Shaping a nanobody against an AAA family ATPase

The surface in question belongs to an AAA family ATPase and is built from short stretches of helix and the loops around them. It mixes acidic and basic side chains with aromatic and aliphatic ones. Our binder is a nanobody of 115 residues. Every structure and every change in binding here comes from computation, and none from measurement.

The target sequence: MTTLHLMVGLPGAGKTTLARQLAAEQRALRLTPDEWMIPLFGAPDVNGRRDVLEGRMLALALEAVRLGIDVVLDFGCWSRDERSAVRSLTEAAGAVFRLVYLPVEPAAQRARIDRRREPALRIGDAELAQARALFEEPDRAETDGRAVDNPPAGSASWEEWAAARWPGLTQN

The starting nanobody: QVQLVESGGGLVQAGGSLRLSCAASGFTDSIEIMAWYRQAPGKEREWVAAIKVKSGIIKYADSVKGRFTISRDNAKNTVYLQMNSLKPEDTAVYYCYVFTSLSYWGQGTQVTVSA

Backbone model:
């Protein structure tokens, strides 16, 4: 059964390393916005183009799974709504959705971030507190594939919600 | 080019209210997070409240939850902090914070809460 894997984790969790390993093991297409944004535009985001690119990459991911190709999607979807939307779109495409959550303990996270050589990539304690507060940690139901959430009020479907969240999703 | 312009600080008695605002301009990258931080004399900077702009998630530090409200004017790229039931412990310089792919900080606005 064709599978889309969504990678989820805070900075310092080791998400990129695991994504590369999983893609090799599953012979999956790995989609990471930074790897496209930087060669195309010179930076991780330029003039809001990252949201459009993420939408196009999600559309590509859904096409790939319809063709029987496994996908590793490395978007950093910190919210439960974002993850629920990707789950809904994947299942509607006839594929299995798998959330790959990498938790990291605060002390281990701090240590990994402190070892970064480039000062601009270092994150202070207050910024880490902000990140942990903004991150909606997946619960057991979500990680086990049992979670079924409705879209928030104001959206009739996850397709409608996702199109607003990722403007490039519906621009074929 | 990038500017963060804070306003609304001042002196207020305990139990009073203030509203801070921060107008963000000159950004060419998408704004991911808008937030408020504060730093009291002799203390380390601490996070107060944040909005993750695209998902709409809003979160508060425990010390201000229920008393402070962060909000955003989408049309103007302006973030607000409504501070109610102010305590002397809230006395600090309050900093506007914006994250794109980089972190940007305002110059800070003083809030002083007298006993």
């Amino acid at each position: 059964m064709t599978t889309l894997h969504l990678m989820v984790g805070l900075p310092g969790a080791g998400k990129t390393t695991l994504a590369r390993q999983l893609a090799a093991e599953q012979r999956a297409l790995r989609l990471t916005p930074d790897e496209w944004m930087i060669p195309l535009f010179g930076a991780p985001d330029v003039n809001g183009r990252r949201d459009v690119l993420e939408g196009r990459m999600l559309a590509l991911a859904l096409e790939a799974v319809r063709l029987g190709i496994d996908v590793v999607l490395d978007f950093g979807c910190w919210s439960r709504d974002e993850r629920s939307a990707v789950r809904s779109l994947t299942e509607a495409a006839g594929a299995v959705f798998r959330l790959v959550y990498l938790p990291v303990e605060p002390a281990a996270q701090r240590a990994r971030i402190d070892r970064r050589r480039e000062p601009a990539l270092r994150i202070g304690d207050a910024e880490l507190a902000q990140a942990r507060a903004l991150f909606e940690e997946p619960d057991r139901a979500e990680t086990d594939g049992r979670a079924v959430d409705n879209p928030p009020a104001g959206s009739a479907s996850w397709e409608e919600w996702a199109a607003a969240r990722w403007p490039g999703l519906t621009q074929n | 080019q990038v500017q963060l312009v804070e306003s609304g600080g001042g002196l207020v008695q305990a139990g009073g209210s203030l509203r801070l605002s921060c107008a963000a301009s000159g950004f060419t990258d998408s704004i991911e997070i808008m937030a408020w931080y504060r730093q009291a004399p002799g203390k380390e900077r601490e996070w107060v409240a944040a909005i993750k702009v695209k998902s709409g998630i809003i979160k508060y530090a425990d010390s201000v939850k229920g008393r402070f409200t962060i909000s955003r004017d989408n049309a103007k790229n302006t973030v607000y902090l409504q501070m109610n039931s102010l305590k002397p412990e809230d006395t600090a310089v309050y900093y506007c914070y914006v994250f794109t792919s980089l972190s940007y900080w305002g110059q800070g606005t003083q809030v002083t809460v007298s006993a």

Both chains are numbered sequentially, without an antibody numbering scheme. Mutations are always in the binder, and each mutant is made from and compared with the template, our best design so far. The starting template has no reliably modelled position on the target.

Should we expect Ile57 to Phe in CDR2, with Tyr97 to Phe in CDR3, to keep, gain or lose binding? It is likely to lose binding. One mutation adds a ring and the other removes a hydroxyl, but neither design docks convincingly, so contacts cannot tell us why.

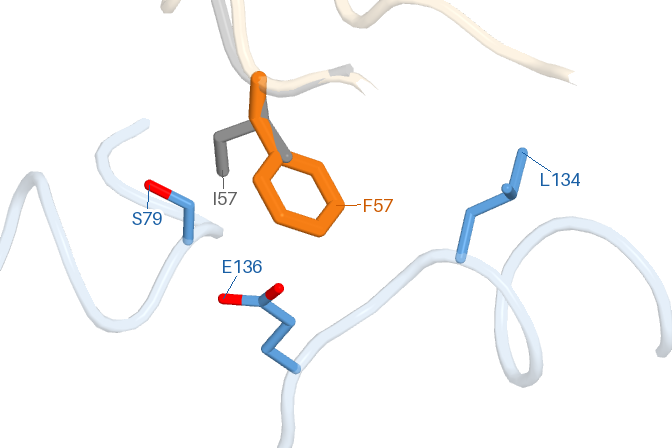
Ile57 to Phe near target Ser79, Leu134 and Glu136, with old side chains gray, new ones orange and target residues blue. In every panel, a dashed line is a polar contact in that particular model; the discussion ignores those that don't recur across predictions.

Does Ile33 to Leu in CDR1, with Ala50 to Ile in CDR2, compromise binding relative to the template? Yes, the prediction is poorer. Moving a branch and enlarging a small hydrophobic side chain leave the placement uncertain.

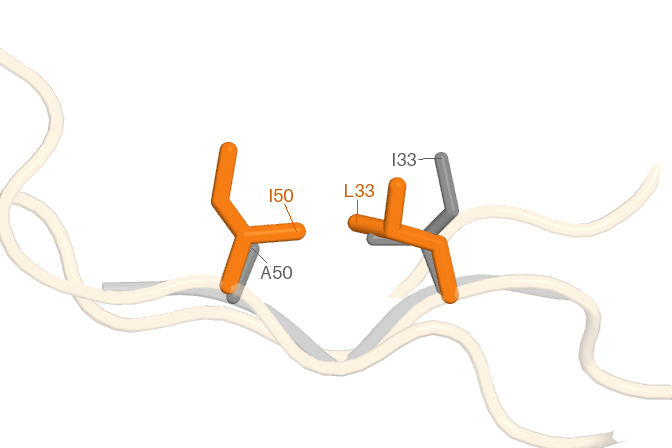
Ile33 to Leu and Ala50 to Ile, with no target residue close enough to draw.

What follows from Glu32 to Ala in CDR1, with Tyr97 to Phe? Reduced predicted binding. Shedding a charge and a hydroxyl yields no dependable interface to interpret.

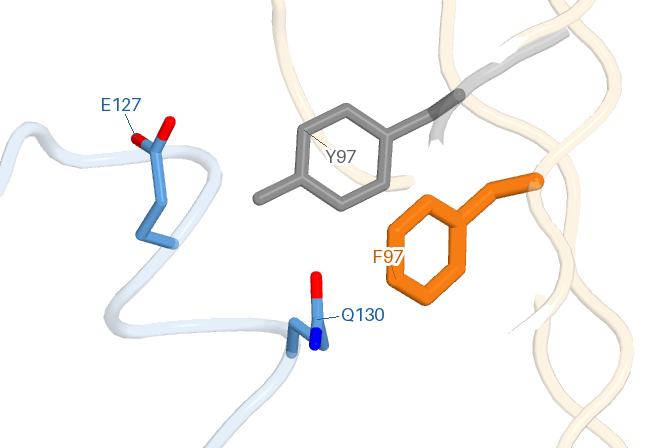
Tyr97 to Phe near target Glu127 and Gln130.

Which way does binding go with Lys52 to Trp and Ser55 to Asn, both in CDR2? It is expected to fall. A large ring replaces a flexible, charged side chain and an amide replaces a hydroxyl, and the nanobody remains unplaced.

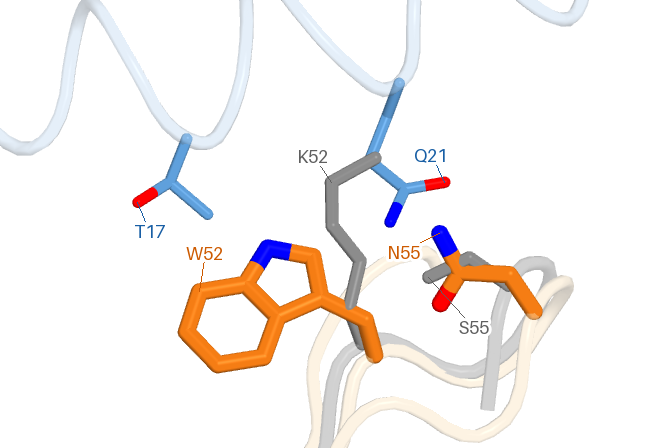
Lys52 to Trp and Ser55 to Asn, shown with target Thr17 and Gln21.

Is binding harmed by Asp29 to Pro in CDR1 and Ser101 to Pro in CDR3? Yes, according to the prediction. Proline restricts a loop's backbone, but here no trustworthy binding arrangement emerges.

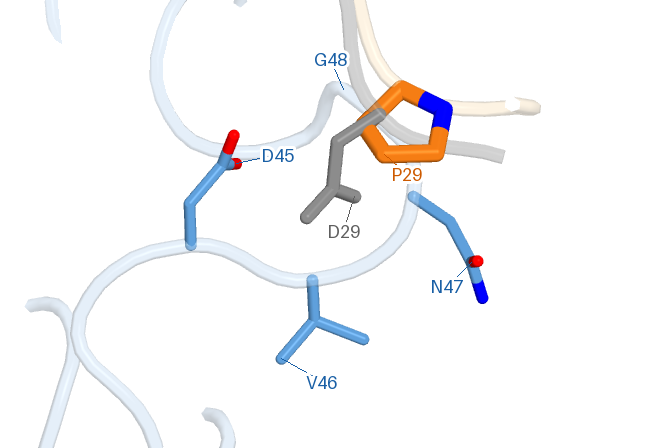
Asp29 to Pro near the target loop from Asp45 to Gly48.

What is the consequence of Ile57 to Phe with Lys59 to Ile, both in CDR2? Weaker computed binding. The loop becomes more hydrophobic without finding a definite site.

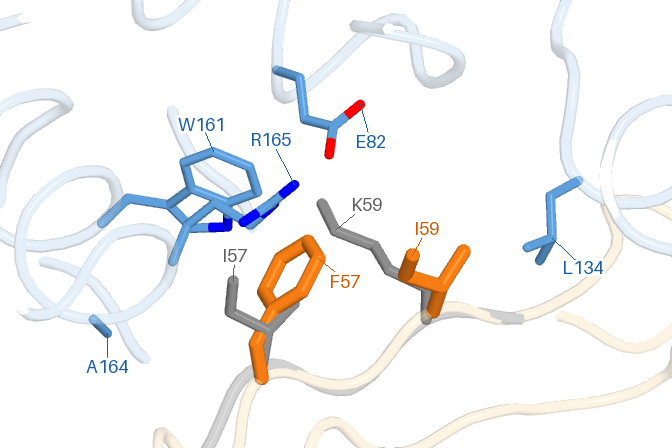
Ile57 to Phe and Lys59 to Ile, shown with target Glu82, Leu134, Trp161 and Arg165.

Would Thr28 to Ile in CDR1, with Lys52 to Tyr, keep, gain or lose binding? A loss is likely. Both add nonpolar surface, but the docking is too doubtful to offer a reason.

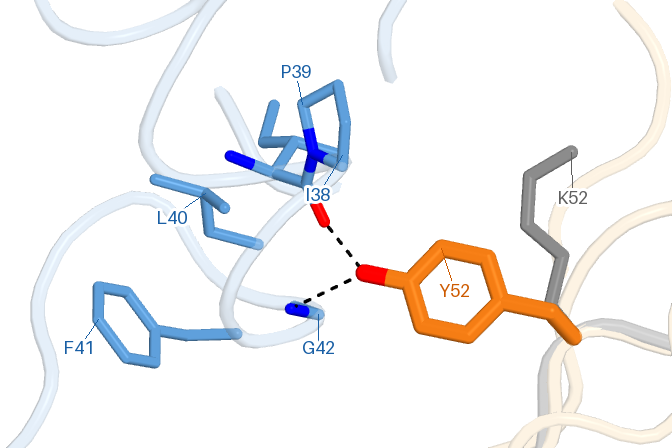
Lys52 to Tyr near target residues Ile38 to Gly42.

Do Asp29 to Asn and Ser30 to Thr in CDR1 compromise binding? Yes, they are predicted to. These conservative mutations remove a charge and add a methyl group, and again we have no reliable contacts.

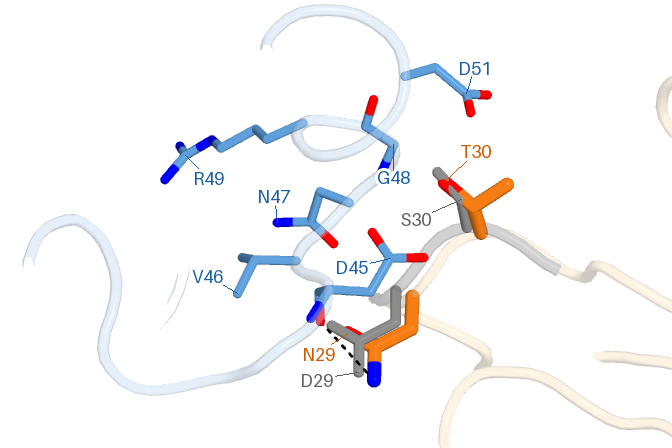
Asp29 to Asn and Ser30 to Thr near target Asp45, Asn47, Arg49 and Asp51.

How would we sum up Thr28 to Tyr with Lys52 to Leu? Reduced binding in the model. The position on the target stays unresolved, and the starting design remains the template.

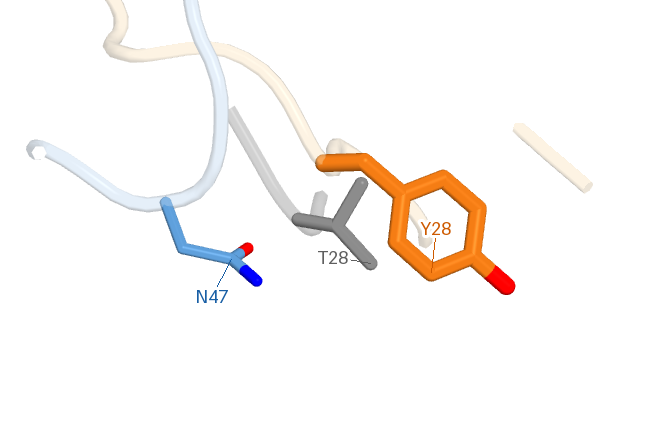
Thr28 to Tyr near target Asn47.

What should we expect of Ile33 to Val, with Ile51 to Phe in CDR2? A likely gain in binding. For the first time the nanobody has a credible position, with Val33 resting against the target's Leu134, a natural pairing of aliphatic side chains. Phe51 only grazes Leu134, so any help from it may come through shaping CDR2. We cannot separate the two mutations, and both enter the template.

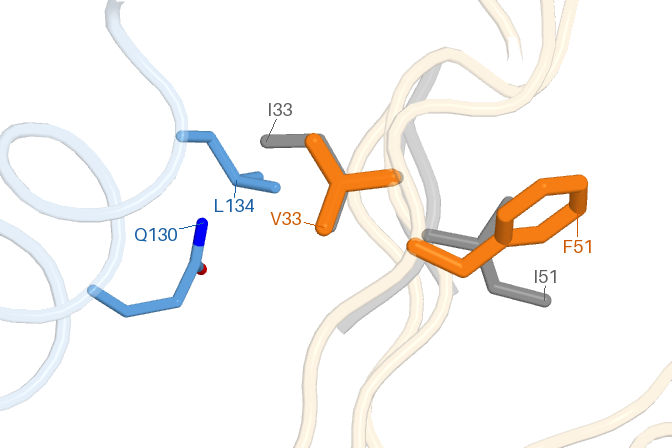
Ile33 to Val and Ile51 to Phe near target Gln130 and Leu134.

Does Glu32 to Asp, with Lys52 to Leu, compromise binding to this site? Yes, the predicted loss is large. In the template, Glu32 lies close to the target's Asp45 and Asp51, like charge beside like, and Asp retains that charge. Lys52 lies against the target's Trp78 and Leu134, which its long hydrocarbon stem can cover while the charged tip stays solvated. The shorter, branched Leu may fit less well, but the mutant has no dependable placement in which to check.

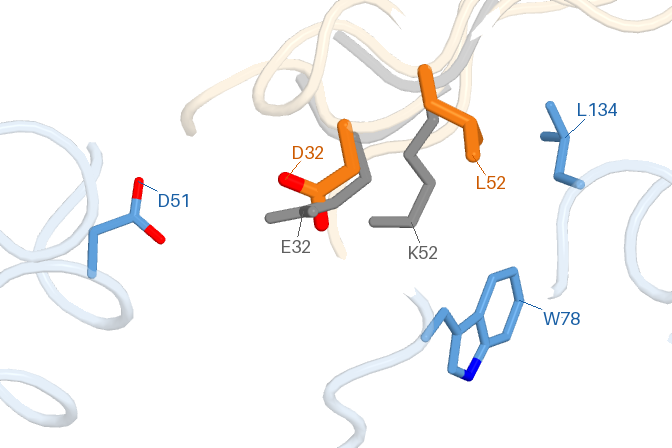
Glu32 to Asp and Lys52 to Leu, shown with target Asp51, Trp78 and Leu134.

What comes of Val33 back to Ile, with Phe99 to Gln in CDR3? Enhanced predicted binding. Ile33 keeps the contact with the target's Leu134 and also reaches Gln130, plausibly through its extra carbon. Neither Phe nor Gln at 99 touches the target consistently, and the binder's Lys54 loses its packing against Arg165. Both mutations are carried forward. Since the nanobody stays docked with Ile33 restored, Phe51 may have mattered more in the earlier gain, though Gln99 clouds that inference.

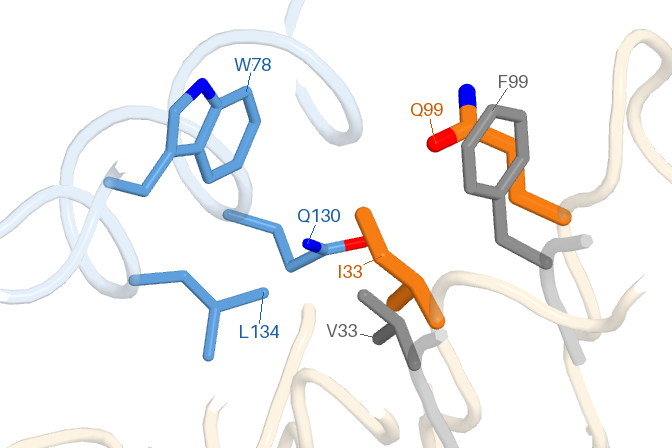
Val33 to Ile and Phe99 to Gln, shown with target Trp78, Gln130 and Leu134.

Is binding kept, gained or lost with Lys52 to Phe and Lys54 to Gln in CDR2? A heavy loss is likely. In the template, Lys52 packs against the target's Trp78 and Leu134, while Lys54 touches Asp51 and forms a salt bridge with it. The mutant removes both positive charges and no longer docks reliably. Every mutant replacing Lys52 has fared worse, suggesting that lysine suits this spot, but each also carried another mutation.

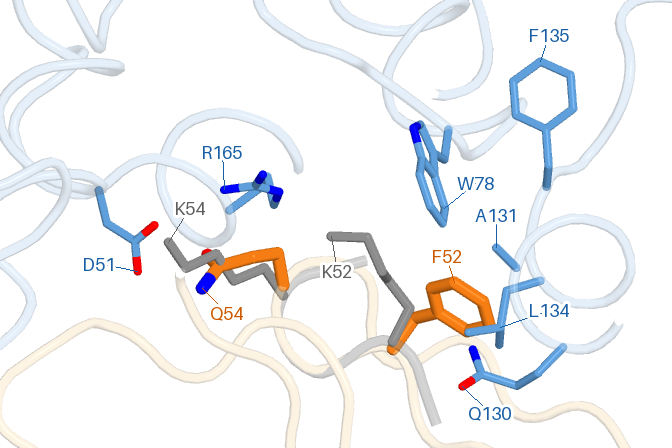
Lys52 to Phe and Lys54 to Gln, shown with target Asp51, Trp78, Leu134 and Arg165.

Does Lys54 to Gly, with Ser103 to Gly in CDR3, compromise binding? No, it is a large predicted improvement, and both glycines join the template. The salt bridge to Asp51 disappears, so it was dispensable, and the backbone of Gly54 hydrogen bonds to the target's Arg165. Ser103 had no consistent contact, whereas Gly103 forms a backbone-to-backbone hydrogen bond with the target's Leu121. Glycine's small size and flexibility may let both loops approach more closely.

The whole nanobody also shifts. Its Ser30 trades a hydrogen bond to the target's Asp45 for one to Arg50, its Ile33 reaches Ala131, and its Ser55 bonds to the backbone of Trp78. Its Thr28 gives up a backbone bond to Asn47, and its Glu32 moves away from Asp45, presumably easing repulsion. The credit belongs to the pair of mutations together.

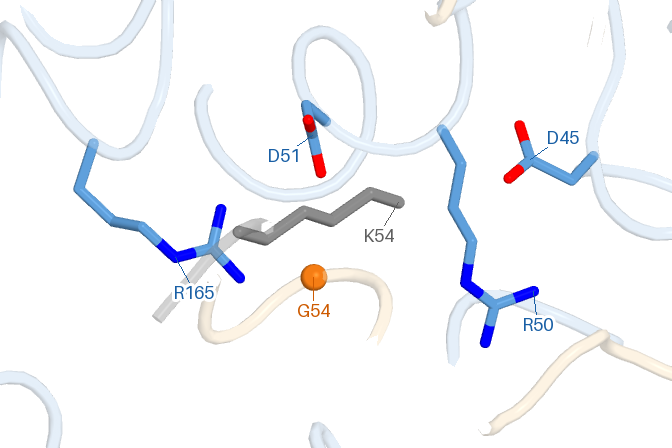
Lys54 to Gly near target Asp45, Arg50, Asp51 and Arg165.

What is the effect of Glu32 to Tyr, with Tyr104 to Ile in CDR3? Reduced predicted binding. Glu32 only brushed the target's Trp78, while Tyr32 packs against Pro11, and the binder's Lys52 picks up contact with Leu134. However, Tyr104 lay against the target's Leu121, and Ile104 finds no lasting partner. Losing the ring's reach plausibly outweighs the additions, so the template stands.

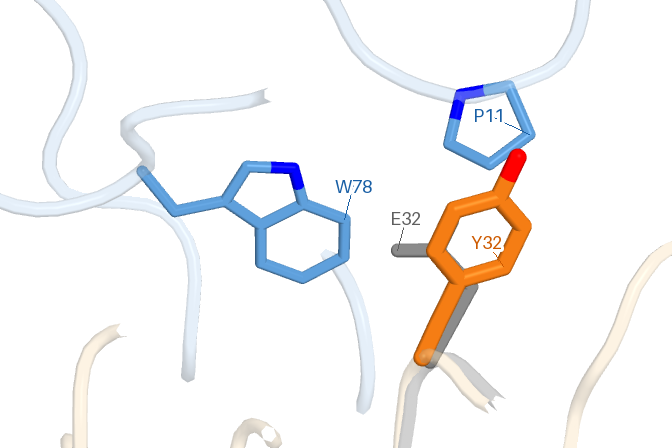
Glu32 to Tyr near target Pro11 and Trp78.

Would Glu32 to Asp, with Leu102 to Gly in CDR3, keep, gain or lose binding? It is likely to keep it at about the same level. Position 32 stays marginal, brushing the target's Pro11 instead of Trp78. Leu102 packed against the target's Leu121, whereas Gly102 only skims Arg117, Leu121 and Ile123. A new hydrogen bond from the binder's Ser101 to Arg117 may compensate. The template is unchanged, and its tolerance of Asp32 hints that Leu52 was the costlier partner earlier.

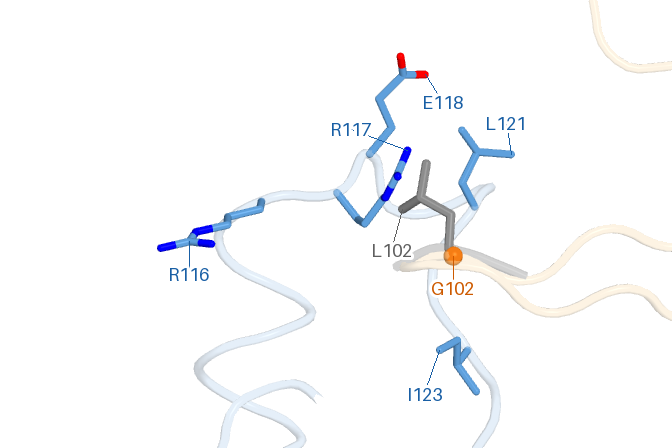
Leu102 to Gly near target Arg116, Arg117, Leu121 and Ile123.

The best design therefore differs from the start by Ile51 to Phe, Lys54 to Gly, Phe99 to Gln and Ser103 to Gly. It is predicted to bind far better, with a confidently modelled interface.

Its sequence: QVQLVESGGGLVQAGGSLRLSCAASGFTDSIEIMAWYRQAPGKEREWVAAFKVGSGIIKYADSVKGRFTISRDNAKNTVYLQMNSLKPEDTAVYYCYVQTSLGYWGQGTQVTVSA

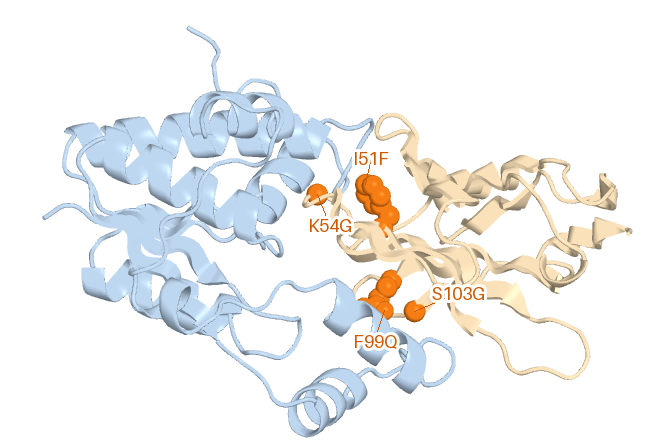
The whole final complex, with the target pale blue, the binder pale orange and side chains that differ from the start as orange spheres.

So what does this target want? The predictions favor nonpolar cover for its Trp78 and Leu134, supplied by the binder's Ile33, Ala50, Ile57 and the long side chains of Lys52 and Lys59. At the target's Leu121 they favor an aromatic Tyr104, with Leu102 more negotiable. The binder's Trp47 covers Gln130, its Tyr97 and Trp105 lie against Glu127, and its Gln99 meets Ile123. Phe51 is worth retaining, though its role is uncertain.

Around this packing, the predictions favor small residues that make hydrogen bonds: Ser30 to the target's Asp34 and Arg50, Ser55 to Glu82 and the Trp78 backbone, and glycines at 54 and 103 offering backbone to Arg165 and Leu121. The backbone of the binder's Asn74 also pairs with the target's Gly48. Although mutations were only tested in pairs, the results argue against replacing Lys52 with a hydrophobic residue, removing the ring at 104, or adding hydrophobic bulk without a partner for it. They also caution against guarding a salt bridge when giving it up may let the loops sit better.